# Designing an antibody Fv against Hexamita inflata NADPH oxidoreductase

The target is NADPH oxidoreductase from Hexamita inflata, possibly a single domain of it: MKTIIVLFHPAPDKSHRNALIQSHLQQLHNITYHIISQQPFDPIYEQTLLKQFDRIIFQYPLYNYNIPGIGKLYLDAVLDKKLFRNKWLRIIITTGQPRMFYKTKLIQTVFKSWECVSELCGFVFEDPFVLFGLQKESKIIELKKILKR

The starting Fv, numbered sequentially along each chain: VH: EVQLQESGPSLVKPSQTLSLTCSVTGDSVKDLFMSWIRKFPGNKLEYMGYISTSGSTLYHPSLKSRISITRDTSKNQHYLQLSSVTTEDTATYYCANLRLDYWGEGTLVTVSA VL: DIVLTQSPATLSVTPGDSVSLSCRASQSISNSLHWYQQKSHESPRLLIKYASTLESGIPSRFSGSGSGTDFTLSINSVETEDFGMYFCQQSRSELFTFGGGTKLEIK

Backbone model:
């Protein structure tokens, strides 16, 4: 399954947890990493790029229970109700705090928002992956096994 | 509006290859996952597999040695081939998209001597 | 494979009755469970997606609930056009699987 991971991070060089995930997942031959940071992007180029893939993954650190601002700008400009229909969608979220610091219902609200986006754009939505603070590489290895297919 | 239509033989002899065509209108097969599903006598549904937008395939493990799903983007068609059929392959065959919200009308294929 | 077990196999009701159909998954599938109706000589029709989201054009008398392993399709005040087969399907795995179906028939 040809997969693109779009990583949203305003300072990707300073993201230890997202860099760790990338170091594992980019080893897979079916994975293409695409990093969106502070620099401008062309929505038409991005749409053309994403259409080439069977699975689109959006990866980002959770800022104030939400996606980083550049991620929101990207989604508003690039997502379309028709262009990405019948593709797999997954999200990968990292947090600074351990799991015990997050209420289940609040995290589920983030997932619910993505379910709505997925439905609007005609994706098939896969379970979200979250790497909480203090979680180890073993969680990433589990995800790597799922994405290898 | 997307429309899917299966075509092919309704009767196939044991040991032969079953070949079906799915014709797509209202959308392009290059932009869609294309799935094949069959319904056995007794109302059991089996997801047979798909061909992805990149041309990658997934097949049901029980069919892996006998199944081929292909496409021709210039004709806007995708195809199912199932080799070495037996009477247990008698079913109504459907093509569909990945979300399974668009289905063809289905075509009954009987495998009989 | 993720096995979906539907119950009951057959449900006999009078128009106007309210009914619930069950689908149980062999492992957690979160909310990746969808419901289909198939009438005689027709293709399957998507009713409910992601456990509880009603597909466009489907009457509001249909509803879905559940998460994890236990899911329910409910029909409030069954109408004569509702009789037929009902299937659940999971999309948690790339290898989609279907339940064995529930036949809704007139009593």
């Amino acid at each position: 399954m040809k997969t693109i991971i779009v990583l949203f991070h305003p300072a990707p060089d300073k993201s230890h947890r997202n860099a760790l995930i990338q170091s594992h997942l980019q080893q897979l031959h079916n994975i293409t990493y695409h990093i969106i940071s502070q620099q401008p992007f062309d929505p038409i180029y991005e749409q053309t790029l994403l259409k080439q893939f069977d699975r689109i993954i959006f990866q980002y650190p959770l800022y104030n229970y939400n996606i980083p601002g550049i991620g929101k700008l990207y989604l508003d400009a690039v997502l379309d109700k028709k262009l990405f229909r019948n593709k797999w969608l997954r999200i990968i979220i990292t947090t600074g705090q351990p799991r015990m610091f997050y209420k289940t219902k609040l995290i589920q609200t983030v997932f619910k928002s993505w379910e709505c986006v997925s439905e609007l754009c005609g994706f098939v939505f896969e379970d979200p992956f979250v790497l909480f603070g203090l979680q180890k590489e073993s969680k990433i290895i589990e995800l790597k096994k799922i994405l290898k297919r | 509006e997307v429309q899917l239509q299966e075509s092919g033989p309704s009767l196939v002899k044991p040991s032969q290859t079953l070949s079906l065509t799915c014709s797509v209108t209202g959308d392009s097969v290059k932009d869609l996952f294309m799935s094949w599903i069959r319904k056995f006598p007794g109302n059991k549904l089996e997801y047979m597999g798909y061909i992805s937008t990149s041309g990658s395939t997934l097949y049901h493990p029980s069919l892996k040695s006998r199944i081929s799903i292909t496409r021709d983007t210039s004709k806007n068609q995708h195809y199912l081939q199932l080799s070495s059929v037996t009477t247990e392959d008698t079913a109504t065959y459907y093509c569909a998209n990945l979300r399974l919200d668009y289905w063809g009308e289905g075509t009954l294929v009987t495998v009989s001597a | 494979d993720i096995v979906l077990t539907q119950s009951p196999a057959t449900l006999s009701v009078t128009p106007g009755d309210s009914v619930s159909l069950s689908c149980r998954a062999s492992q957690s599938i979160s909310n990746s469970l969808h419901w289909y109706q198939q009438k005689s000589h027709e293709s399957p029709r998507l009713l409910i997606k992601y456990a509880s989201t009603l597909e466009s054009g489907i009457p509001s008398r249909f509803s879905g609930s559940g998460s994890g392993t236990d899911f329910t399709l409910s029909i409030n005040s069954v109408e004569t056009e509702d009789f037929g087969m009902y299937f659940c399907q999971q999309s948690r795995s790339e290898l989609f699987t279907f339940g064995g179906g529930t036949k809704l028939e007139i009593k």

All structures and binding outcomes here are model predictions, and experiments might show otherwise.

## The heavy-chain loops at target D54 and N86

Step 1 combines heavy T53Q and heavy L98Y, and predicted affinity falls sharply. In the starting design, heavy T53 hydrogen-bonds to target D54, while heavy L98 nestles against target N86, K87, W88 and V124. Both replacements are larger and may crowd these sites, but the variant cannot be placed reliably on the target, so its contacts are unknown.

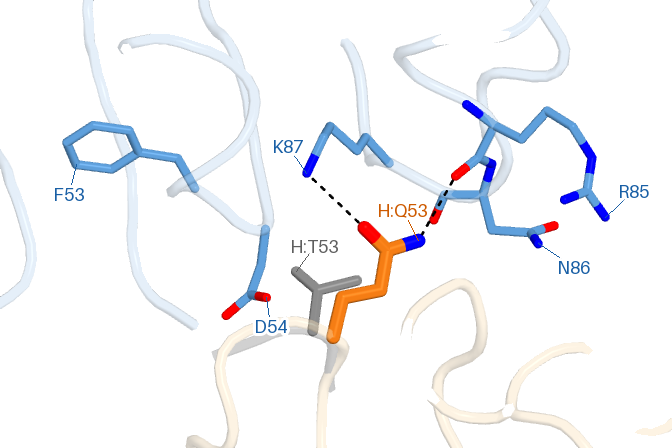
Heavy T53Q is shown near target D54, R85 and N86, with the old side chain gray, the new one orange and target residues blue. The close-ups each come from a single predicted structure, whose polar contacts are dashed; the text goes by what most predictions agree on, which may be fewer bonds.

Step 2 tries heavy D31V, Y50E and N97R with light R92L, and it ranks far worse than the start. Heavy D31 and Y50 only graze the target, whereas heavy N97 hydrogen-bonds to target N86 and light R92 forms a salt bridge with target D127. With four substitutions and no trustworthy structure, the loss cannot be assigned to any one.

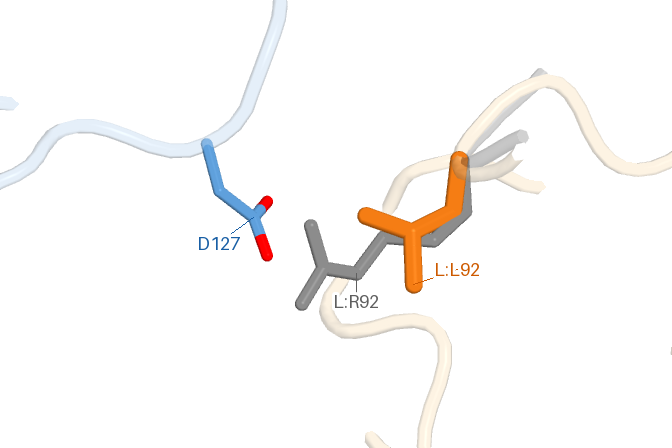
Light R92L is shown beside target D127, overlaid on the earlier design's pose.

Step 3, heavy S54A with heavy L98Q, is expected to give a much weaker binder. Heavy S54 rests against target K2 and hydrogen-bonds to target D54. Alanine lacks its hydroxyl, and glutamine puts a polar amide where leucine meets target W88 and V124. Either could be costly, though the new binding geometry is uncertain.

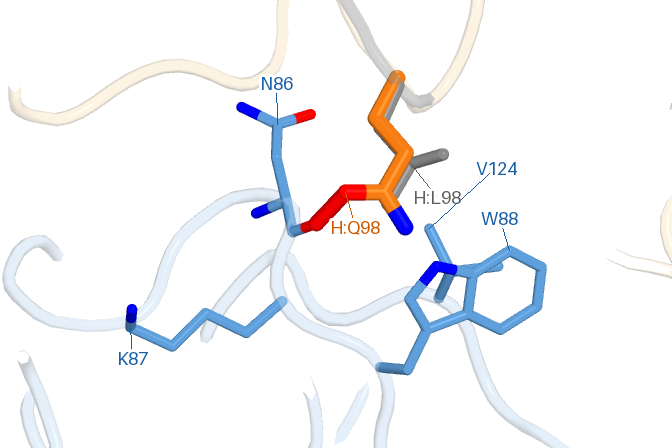
Heavy L98Q is shown among target N86, K87, W88 and V124.

Step 4 pairs heavy S52H with light K49N and is computed to be strongly unfavorable. Heavy S52 is another hydrogen-bond partner of target D54, and light K49, a framework residue, forms a salt bridge with target E119. Histidine may be too bulky for the serine's place, and asparagine has no charge to offer. No dependable pose emerges, and the starting design remains the best design so far.

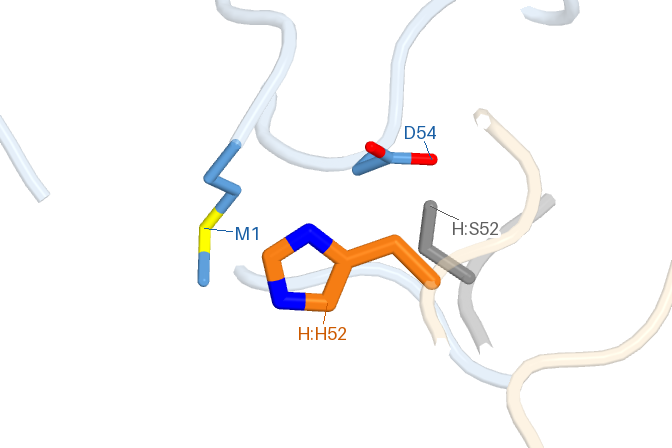
Heavy S52H is shown with target M1 and D54.

## The light-chain loops at target F125 and W88

Step 5 introduces heavy D31N and light S32H, and predicted affinity rises. Heavy position 31 stays at the fringe, near target R85. Light S32 scarcely reaches the target, but histidine hydrogen-bonds to the backbone of target F125 and packs against F125 and E126. Light Y50 also gains contact with target E115. The longer reach at light 32 is the likelier explanation, although neither substitution is tested alone. Both are carried forward.

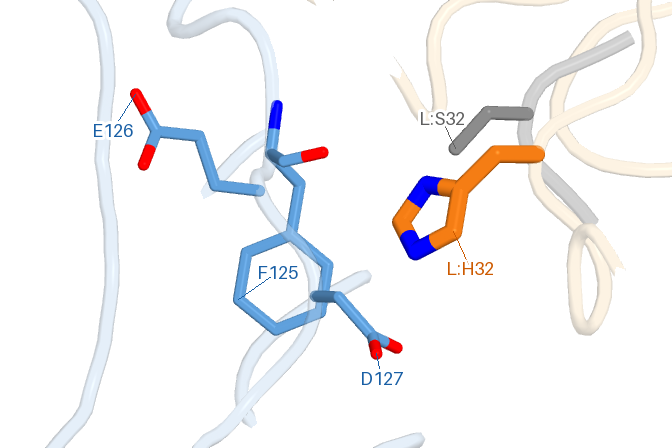
Light S32H is shown alongside target F125, E126 and D127.

Step 6 applies light H32S and light E94R, and the result ranks far worse than the best design so far. Returning to serine gives up the contacts just gained. At light 94, arginine still lies against target M1 and W88 and adds a hydrogen bond to the backbone of target R149, but the salt bridge with target R55 becomes a meeting of two positive charges. Lost contacts and repulsion may both contribute.

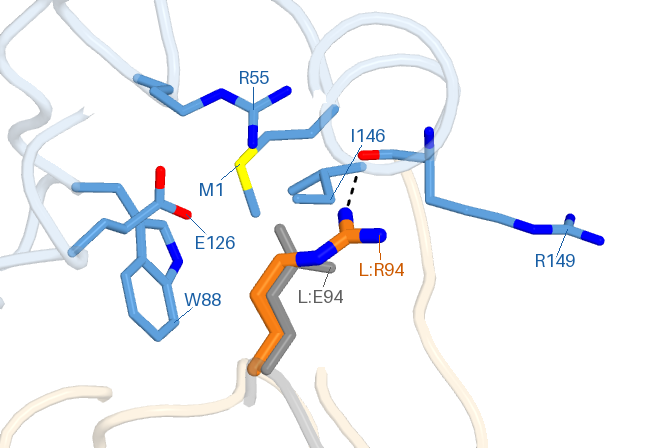
Light E94R is shown with target M1, R55, W88 and R149.

## The target aspartates D54 and D127

Step 7, heavy F33Y with heavy T53A, is expected to yield a weaker binder. Tyrosine keeps the ring's packing against target D54 and W88, and adds contact with target N86 and a hydrogen bond to the D54 backbone. Alanine loses threonine's hydrogen bond to target D54. The contacts do not reveal why this trade comes out behind, and neither substitution is kept.

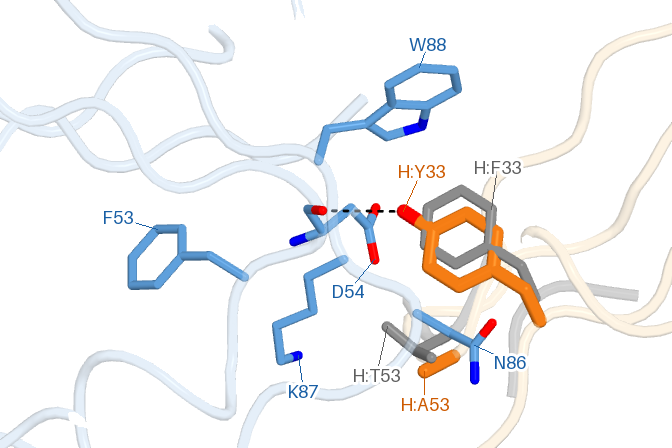
Heavy F33Y and T53A are shown around target D54, N86 and W88.

Step 8 makes the single substitution light R92Y, which is computed to be favorable. The salt bridge with target D127 disappears, yet tyrosine still packs against that residue. Meanwhile, light S30 gains a hydrogen bond to target D127, and light H32 now packs against it too. The ring may let these neighbors settle closer, suggesting that a salt bridge can be worth trading for a better local fit. Light Y92 joins the best design so far.

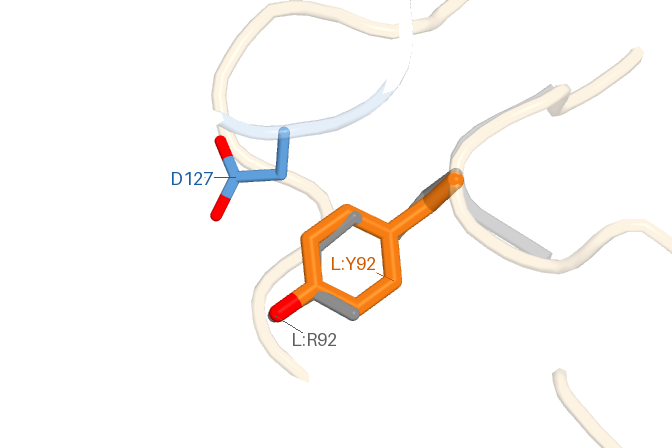
Light R92Y is shown next to target D127.

Step 9 tests heavy S54D alone, and predicted affinity drops steeply. Serine's hydrogen bonds to target D54 and its contact with target K2 vanish, leaving the new carboxylate close to that of target D54. Heavy S52 also loses its packing there. Replacing a hydrogen-bond donor with a like charge probably pushes the loop away, so the serine stays.

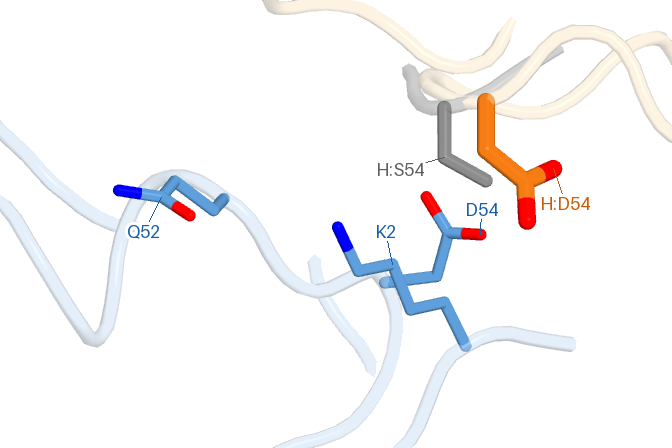
Heavy S54D is shown with target K2, Q52 and D54.

## CDR-H2 and the contacts along the target backbone

Step 10 combines heavy Y50E, S54D and L98K with light H32Q, and it ranks far worse. It repeats the aspartate of step 9, adds another acid at the peripheral heavy 50, and puts a charge into the packing site of heavy L98. It also removes light H32, which by now hydrogen-bonds to both the target F125 backbone and target D127. The modelled complex is too uncertain to separate these effects.

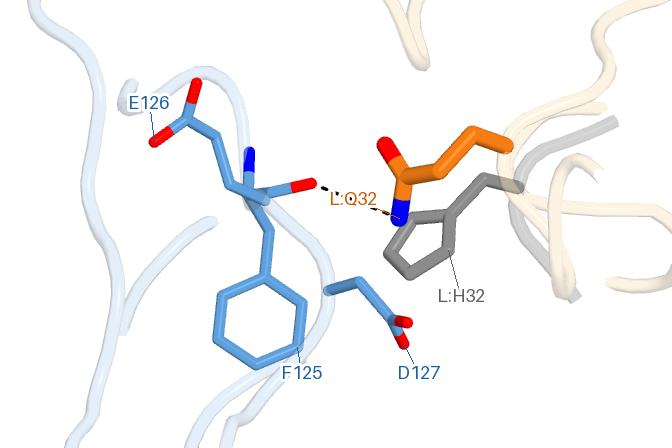
Light H32Q is shown beside target F125, E126 and D127.

Step 11 brings in heavy S52F and light H32Y, and the variant is expected to be a far weaker binder. Phenylalanine cannot reproduce serine's hydrogen bond to target D54 and needs much more room. Tyrosine may be unable to match histidine's bonding geometry at target F125 and D127. These are inferences from the old contacts, since the variant has no reliable placement.

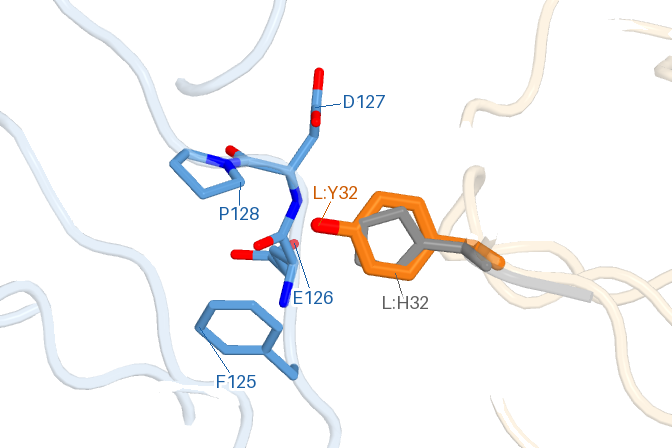
Light H32Y is shown along target F125, E126, D127 and P128.

Step 12 joins heavy Y50R, S52M and R99H to light Y50H, a set computed to be highly unfavorable. Heavy R99 forms a salt bridge with target E119 and hydrogen-bonds to target N86 and the F123 backbone, a span that histidine probably cannot cover. Light Y50 packs against target E115, E119 and F125 and bonds to the F125 backbone. Heavy Y50 has little contact to lose, but heavy S52 again gives up its hydroxyl. The new contacts cannot be resolved, and the design from step 8 stands.

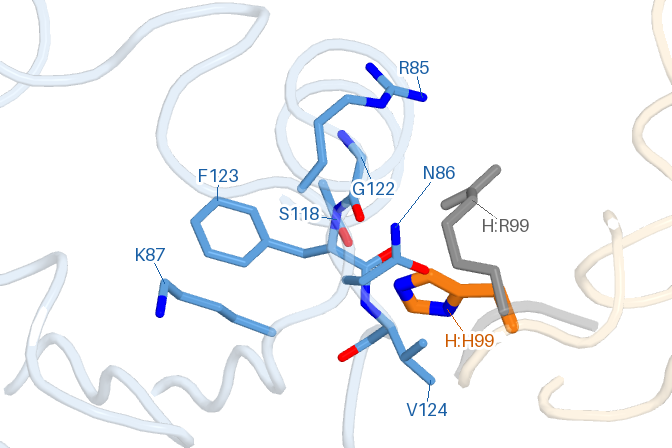
Heavy R99H is shown near target N86, G122, F123 and V124, overlaid on the earlier design's pose.

## Heavy position 53 and the surroundings of target W88

Step 13 makes heavy M34V and heavy T53H, and the design ranks better. Neither residue at heavy 34 touches the target steadily. Histidine at heavy 53 only brushes target D54, losing threonine's hydrogen bond. Elsewhere, heavy L98 gains a backbone hydrogen bond with target N86, while light H32 loses its bond to target D127. The direct contacts do not explain the gain, which might reflect a shift in how the loops sit. Both substitutions are carried forward.

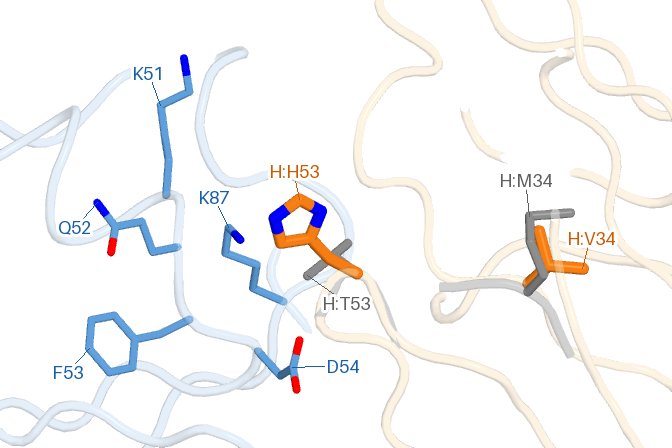
Heavy T53H and M34V are shown with target K51, Q52, D54 and K87.

Step 14 combines heavy H53T with light H32K, S91T and E94D, and predicted affinity rises. The restored heavy T53 makes a backbone hydrogen bond with target D54. Light K32 packs less on target F125 but keeps the bond to its backbone and lies against target E126 and D127, where a positive charge plausibly helps. Light T91, with its extra methyl group, packs against target W88 and V124, which serine hardly reaches. Light D94 stays against target M1 and W88 and switches its salt bridge from target R55 to R149. All four are kept, and none can be credited individually.

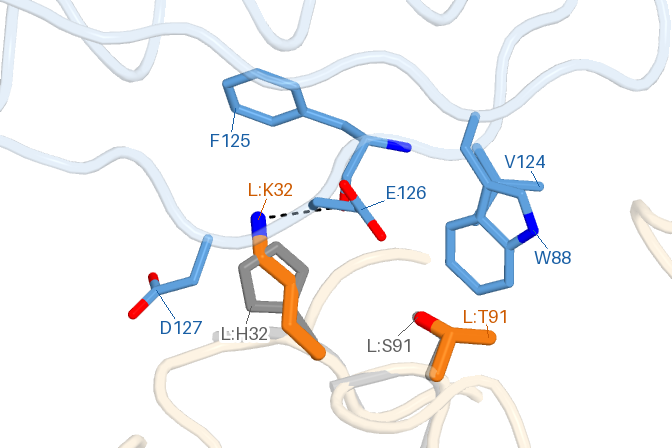
Light H32K and S91T are shown with target W88, V124, F125, E126 and D127.

## The interface as a whole

The design from step 14 is the best overall, ranking far better than the start, with a confidently predicted interface. It carries heavy D31N and M34V and light S32K, S91T, R92Y and E94D.

Its sequence is: VH: EVQLQESGPSLVKPSQTLSLTCSVTGDSVKNLFVSWIRKFPGNKLEYMGYISTSGSTLYHPSLKSRISITRDTSKNQHYLQLSSVTTEDTATYYCANLRLDYWGEGTLVTVSA VL: DIVLTQSPATLSVTPGDSVSLSCRASQSISNKLHWYQQKSHESPRLLIKYASTLESGIPSRFSGSGSGTDFTLSINSVETEDFGMYFCQQTYSDLFTFGGGTKLEIK

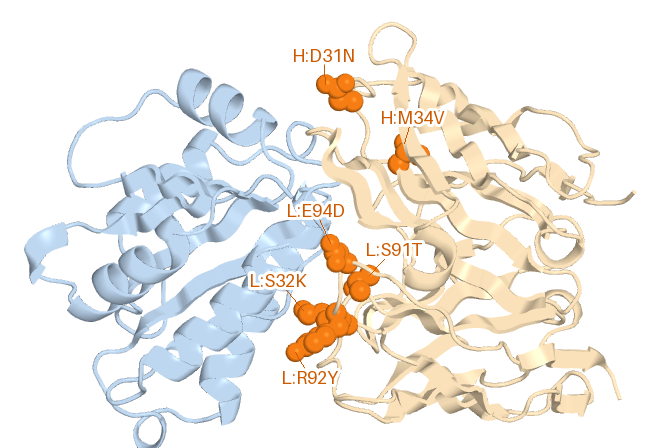
The whole final complex is shown with the target pale blue, the binder pale orange and side chains that differ from the start as orange spheres.

On the heavy chain, the predictions favor small hydrogen-bond donors, S52 and S54, facing target D54. Heavy 53 appears more permissive, since threonine and histidine each occur in an improved design. In CDR-H3, they favor the N97 amide at target N86, the nonpolar L98 against target W88 and V124, and the long, positive R99 reaching target E119, though these three are only ever changed alongside other residues.

On the light chain, they favor histidine or lysine at position 32 to reach the target F125 backbone, tyrosine at 92 against target D127, threonine at 91 against target W88, and an acid at 94 near the target's arginines. Light K49 and Y50 keep their hold on target E119 and F125.

The clearest thing to avoid is a negative charge at heavy 54. Combined substitutions also argue, less directly, against bulk at heavy 52, polar or charged groups at heavy 98, and a positive charge at light 94.